Biochemist: The site on the CRISPR-associated protein Csx16, from Pseudomonadota, mixes greasy side chains, charges and exposed backbone. A binder has to cover the nonpolar surface while replacing the water it strips from the polar groups.

The target sequence is: MRWFITRHPGAKAWALNQSLNIDRFESHLVIDDIKPCDIVIGTLPIHLAEQVCCVGARYIHLSLTLPEHLRGRELTAHQMNQCDAKLTEYSITKIAPKER

The starting minibinder, 79 residues long, is: QFDYEEAFRIKVNGVTVEIYLDKNASASSSSSSSYPYLYLLDFDFEGTGYKKAVIFAGDDVYRAKIDDDNYLTKIEKIR

Modelled complex:
């Protein structure tokens, strides 16, 4: 199953304009719904992206080349198209913490 | 020699990066710079509580803060 998960309405609108084969759009990750071999595309924070990888799913991160004044702000699909949007696959594993 | 609460190994575009995260803020000065590996860490840390990071990318080591918008900022190469 191909997921697109983002809290940013502009990113969702961008994805709909890209003709991606998305089966489900969600505003937040529910890790129990993610199955091995699923593909998750979105703007997840790193610890959630790791959870996706941990269950055996693939994580593809939406990255933008943003001016500093737009970083962290809600963008329209038009503004997203004016920034270089990139989809990049990440493999993220947790490093075991040392006892402190 | 640094305290951290969580660390991740990230593989992306054939590059391996390690990031070490901590919730304790620290007073450090830094400047933003363009470094090849750091554009690959465009993650949002919202909801995590992390305030600083130490990043290993190849032989290079960086220190960064996580700002009020929950992105890495004030990145300083320390090795």
């Amino acid at each position: 199953m191909r997921w697109f998960i983002t809290r940013h309405p502009g990113a969702k609108a961008w994805a709909l304009n890209q003709s991606l084969n998305i089966d489900r759009f969600e505003s937040h990750l529910v890790i129990d719904d993610i199955k091995p071999c699923d593909i998750v595309i979105g703007t997840l924070p790193i610890h959630l992206a790791e959870q996706v990888c941990c269950v055996g799913a693939r994580y593809i991160h939406l990255s933008l080349t943003l001016p500093e004044h737009l970083r962290g702000r809600e963008l329209t699909a038009h503004q997203m198209n004016q920034c270089d949007a990139k989809l990049t696959e990440y493999s993220i594993t947790k490093i075991a913490p040392k006892e402190r | 020699q640094f305290d951290y609460e969580e660390a991740f190994r990230i593989k992306v575009n054939g590059v391996t990066v390690e990031i070490y995260l901590d919730k304790n803020a620290s007073a450090s000065s830094s400047s933003s710079s363009s470094y090849p590996y750091l554009y690959l860490l465009d993650f949002d840390f919202e909801g995590t509580g992390y305030k600083k990071a130490v990043i290993f990318a190849g032989d290079d080591v960086y220190r960064a803060k996580i700002d009020d918008d929950n992105y890495l900022t004030k990145i300083e190469k320390i090795r």

How do they meet?

Structural biologist: Every structure and outcome here is computed, with no measurement behind it. The binder's first strand pairs with the backbone of target S91, T93 and I95. Binder F8, I10, V12, F43 and F45 cover a patch around target I46, Y90 and I92, while binder E6 and E46 form salt bridges to target K94 and R7, respectively. Each candidate makes substitutions in the best binder so far, the baseline, and is compared with it.

Biochemist: What does Y71→R do in the fifth strand?

Structural biologist: It scores about level, so the baseline stays. Binder Y71 rests against target R71, whereas the new arginine finds no lasting partner. That contact seems dispensable.

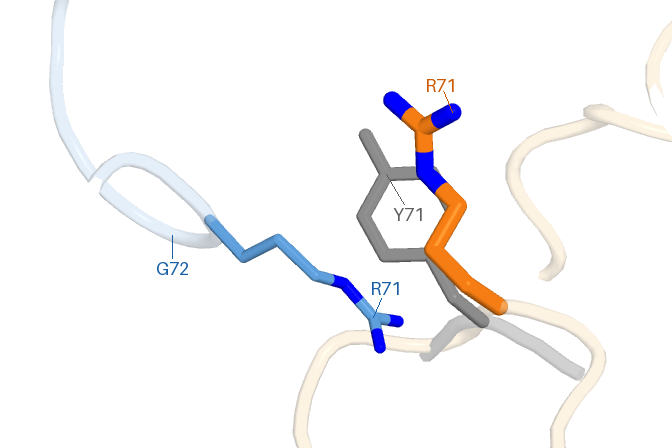
Y71→R beside target R71 and G72, with the old side chain gray, the new one orange and target residues blue. Only one of the repeated predictions is pictured each time, with dashes for its possible hydrogen bonds; a bond that most other predictions lack is treated as absent in the text.

Biochemist: And K11→R + E18→M + E46→D + Y71→N?

Structural biologist: Predicted binding is essentially unchanged, and none is kept. Binder R11 retains the backbone hydrogen bond to target S91, and M18 touches target I95 as glutamate does. The shorter D46 gives up the salt bridge to target R7, and N71 loses target R71, at no evident net cost.

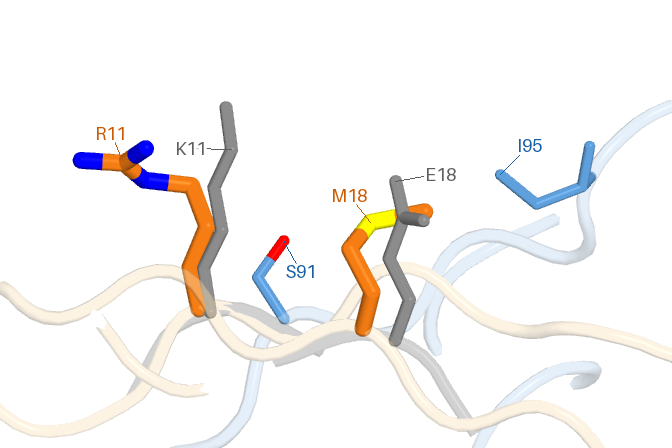
K11→R and E18→M with target S91 and I95.

Biochemist: What about E6→F + L41→S + D44→Q?

Structural biologist: The modelled interface deteriorates, and the binder cannot be placed reliably. Phenylalanine cannot replace the salt bridge to target K94, which may matter, but the two loop residues, which only graze the target in the baseline, could also contribute.

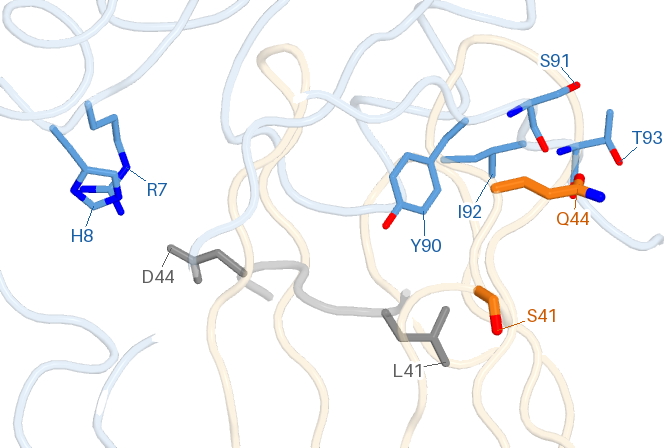
D44→Q and L41→S laid onto the earlier pose, near target R7, H8, Y90 and I92.

Biochemist: How does D42→S fare?

Structural biologist: It is predicted to bind better and becomes the baseline. This loop residue keeps its backbone hydrogen bond to target H61 and now also nestles against target S63. A small, neutral side chain plausibly fits there with less cost in shed water than a carboxylate.

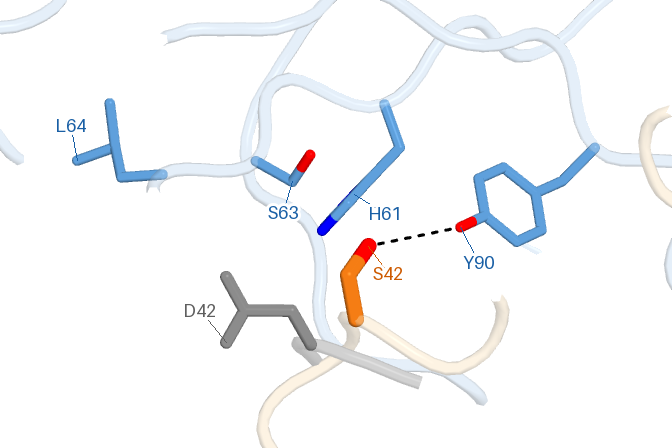
D42→S with target H61, S63, L64 and Y90.

Biochemist: In the same loop, F43→Y + F45→L?

Structural biologist: That scores below the baseline. Binder F43 lies against target I46, Y59, H61, Y90 and I92, and F45 against target I46; neither replacement holds a contact. The binder shifts, its E6 gaining a hydrogen bond to target H47 while S42 loses target H61. An added hydroxyl may suit this patch poorly, but the two effects cannot be separated.

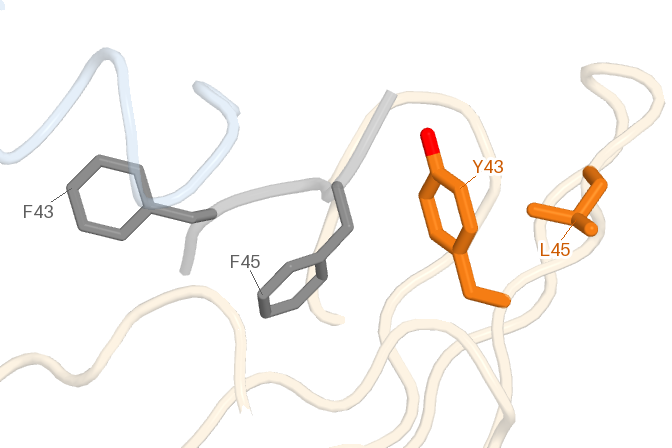
F43→Y and F45→L, with the old binder laid onto the new pose and no target residue close enough to draw.

Biochemist: What happens with E6→K + D67→T?

Structural biologist: The candidate is predicted to bind worse. Binder position 6 loses its salt bridge to target K94, and position 67 its bridge to target R71. New contacts, binder R9 with target E99 and binder Y20 with target I95, apparently fail to compensate. Lysine facing lysine may add repulsion.

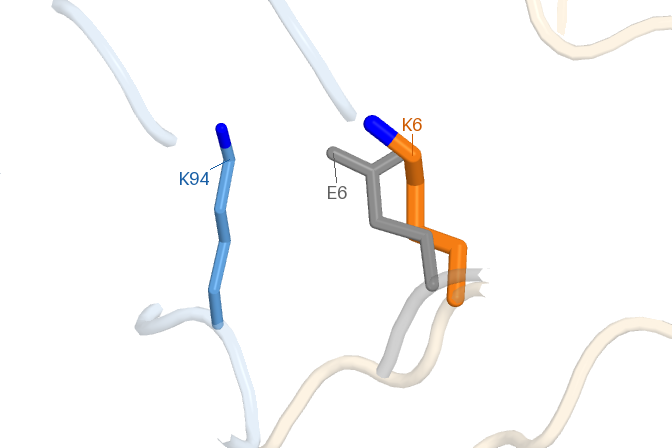
E6→K with target K94.

Biochemist: And L40→V + E46→D?

Structural biologist: The modelled interface deteriorates. Yet binder V40 sits more firmly on target Y90 than leucine does, D46 keeps the bridge to target R7, and D69 gains contact with target R71. The contacts do not explain this result.

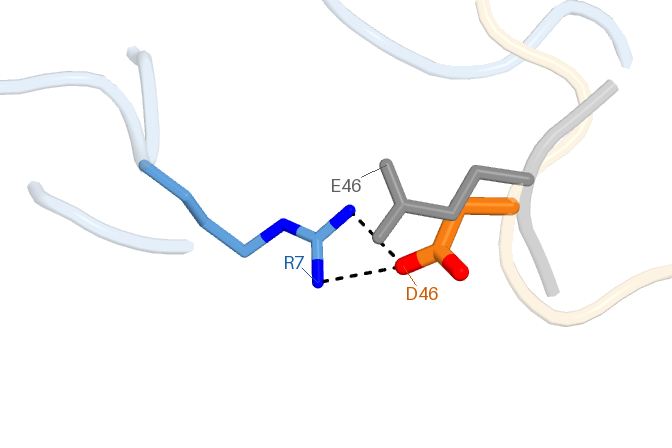
E46→D with target R7.

Biochemist: What of F8→Y + D22→S + Y39→P + F43→L?

Structural biologist: It scores above the baseline, and all four carry forward. In the first strand, Y8 still covers target I46, E50, I92 and K94, though no longer H47. Binder L43 retains only target Y90, I10 loses target I46, and positions 22 and 39 have no stable contact before or after. Thinner contacts hardly explain a gain; proline might stiffen the loop, but no substitution can claim the credit alone.

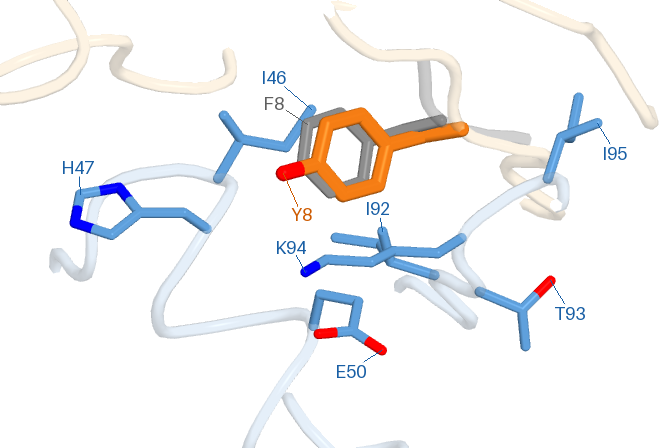
F8→Y with target I46, H47, E50, I92 and K94.

Biochemist: How about Y4→F + L40→V?

Structural biologist: The modelled interface is no better or worse, so neither is kept. Binder position 4 trades a glancing touch on target P97 and K98 for one on R100, and position 40 has no firm partner either way.

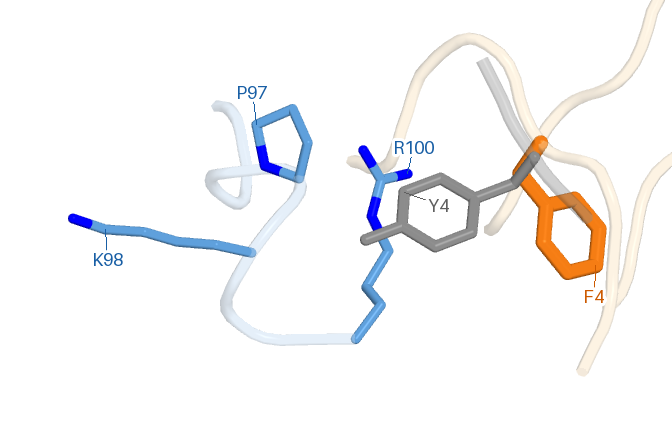
Y4→F with target P97, K98 and R100.

Biochemist: And K11→T + L41→A + N70→G?

Structural biologist: This is predicted to bind worse. Binder T11 keeps the backbone bond to target S91, positions 41 and 70 remain unengaged, and contacts even appear elsewhere with target P97 and R100. The cause may lie within the binder's own fold.

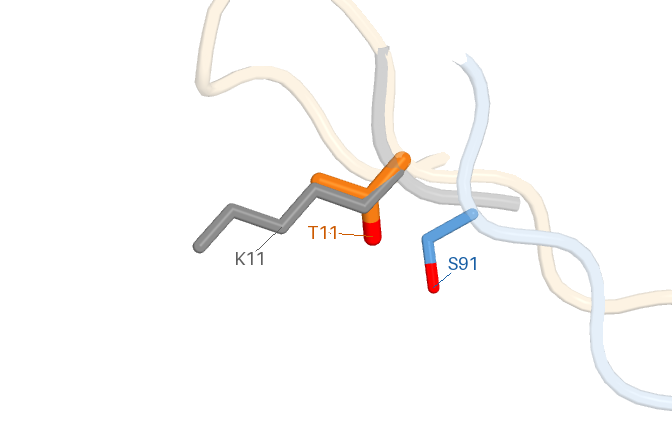
K11→T with target S91.

Biochemist: What does Y8→E do alone?

Structural biologist: It scores far below the baseline. The ring's packing across target I46, E50, I92 and K94 disappears, glutamate merely brushes K94, and the binder adopts a different pose. Since phenylalanine and tyrosine both serve here, the site probably wants a broad aromatic face, and an acid may also be repelled by target E50.

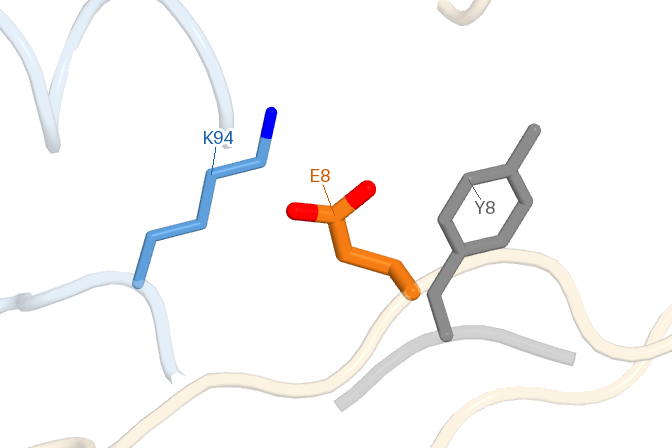
Y8→E near target K94, with the old binder laid onto the new pose.

Biochemist: What about Y8→F + V12→S + S42→N + L43→F?

Structural biologist: The modelled interface deteriorates. Both phenylalanines recover their earlier contacts, and binder S12 adds a hydrogen bond to the backbone of target E89 while staying on Y90. Binder N42 touches target S63 but loses the bond to target H61. That loss may matter; in any case, more contacts need not mean a better design.

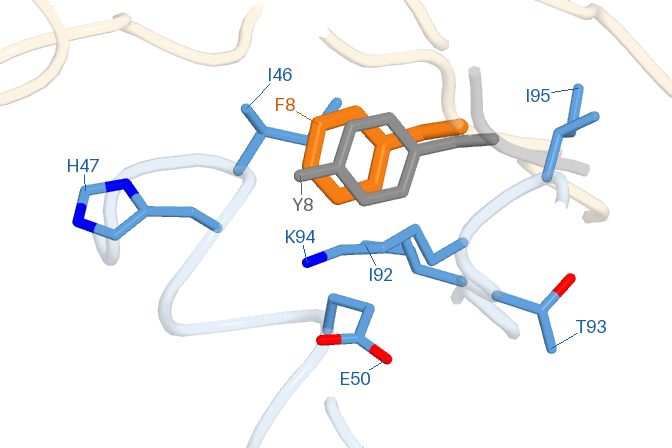
Y8→F with target I46, H47, E50, I92 and K94.

Biochemist: And S31→V + L43→I + K65→P + L72→I?

Structural biologist: It roughly ties with the baseline, which stands. Binder I43 reaches target I46 as well as Y90, and E18 gains a salt bridge to target R100. The other three positions hold no contact. Position 43 seems to accept either branched hydrophobe.

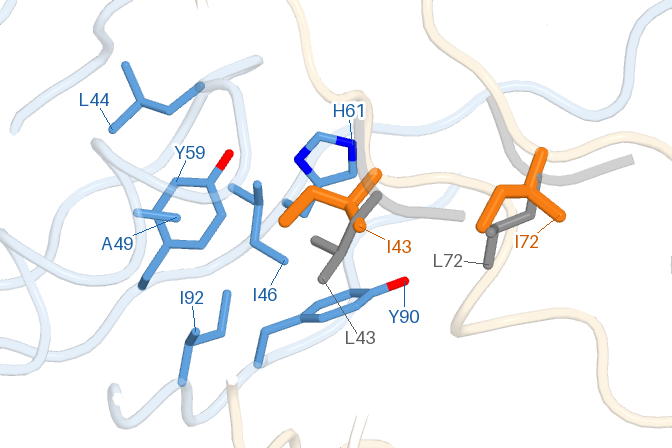
L43→I and L72→I, with target I46, Y59, H61, Y90 and I92.

Biochemist: How does E6→P + K11→R + N13→K + F45→Y fare?

Structural biologist: It is predicted to bind worse. Binder P6 leaves target K94 for I95 and P97, R11 keeps its backbone bond, and K13 settles on target T88. But Y45 loses target I46, and the loop's links to target H61 and R7 go too. A loosened loop is one plausible cause.

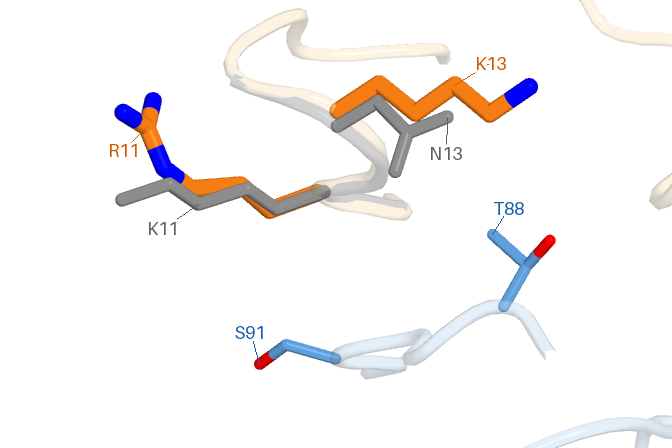
K11→R and N13→K with target T88 and S91.

Biochemist: What comes of K11→H + L41→W?

Structural biologist: The pair scores below the baseline. The backbone bond to target S91 survives, and neither leucine nor tryptophan at binder position 41 engages the target, so the contacts offer no explanation.

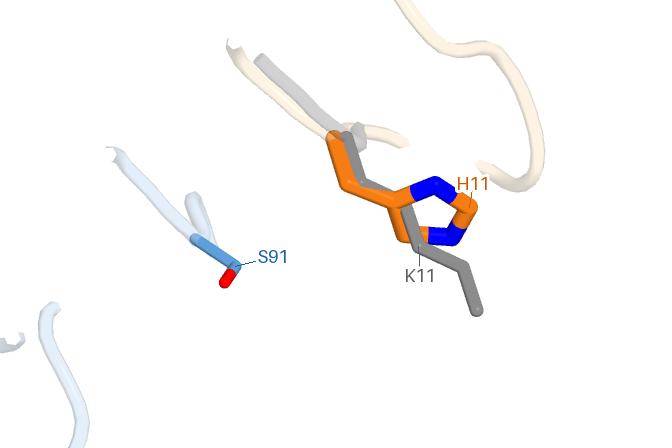
K11→H with target S91.

Biochemist: And F2→Y + L40→V + E76→K?

Structural biologist: The modelled interface improves, making this the baseline. Binder Y2 just reaches target K98, where phenylalanine has no lasting contact, and Y20 now leans on target P97. Positions 40 and 76 remain unengaged. Better contact with the target's C-terminal tail may help, though no substitution is isolated.

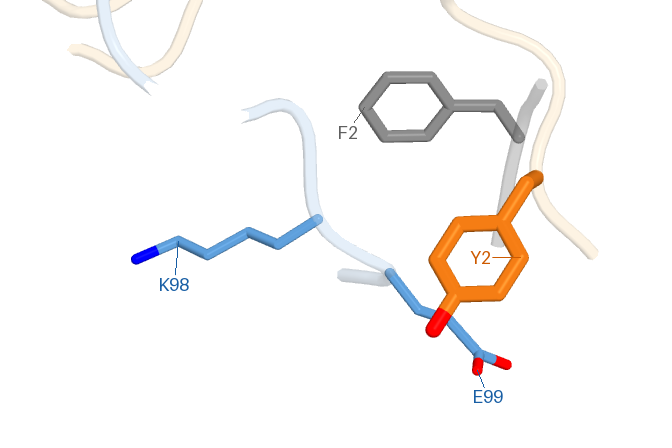
F2→Y near target K98 and E99, with the old binder laid onto the new pose.

Biochemist: What about Y2→W + L72→I?

Structural biologist: It is predicted to bind better, and both are kept. Where tyrosine grazes target K98, W2 lies along K98 and E99 and hydrogen-bonds to the backbone of target P97. Binder position 72 only skims target R71 either way. The indole, with its wide face and NH donor, is the likelier contributor, though it is not tested alone.

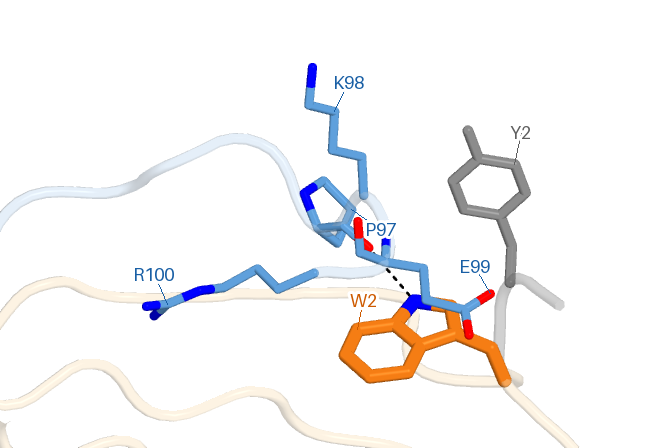
Y2→W with target P97, K98, E99 and R100.

Biochemist: Which design is best overall?

Structural biologist: That one, which scores far above the start and has a confidently predicted interface. It carries F2→W + F8→Y + D22→S + Y39→P + L40→V + D42→S + F43→L + L72→I + E76→K.

Its sequence is: QWDYEEAYRIKVNGVTVEIYLSKNASASSSSSSSYPYLPVLSLDFEGTGYKKAVIFAGDDVYRAKIDDDNYITKIKKIR

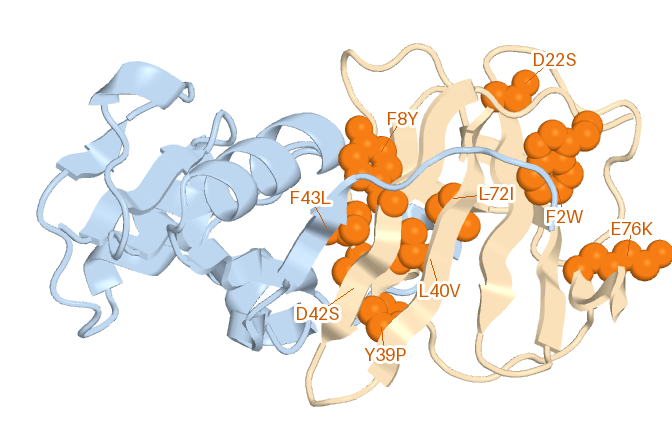
The final complex, with the target pale blue, the binder pale orange and side chains that differ from the start as orange spheres.

Biochemist: So what does this target want from a binder?

Structural biologist: The predictions favor a strand paired with target S91, T93 and I95, carrying an aromatic at binder position 8 and hydrophobes at 10 and 12 for the patch around target I46, Y90 and I92. In the binder's loop, they favor serine at 42 beside target H61 and S63, a nonpolar side chain at 43 and phenylalanine at 45. Around the edges, they favor glutamates at 6 and, less clearly, 46, facing target K94 and R7, and tryptophan at 2 against the target's tail.

The clearest thing to avoid is an acid at binder position 8, and aspartate at 42 scores below serine. Tyrosine at 43 and every replacement of binder E6, L41 or F45 also accompany poorer predictions, but always alongside other substitutions, so those warnings are less certain.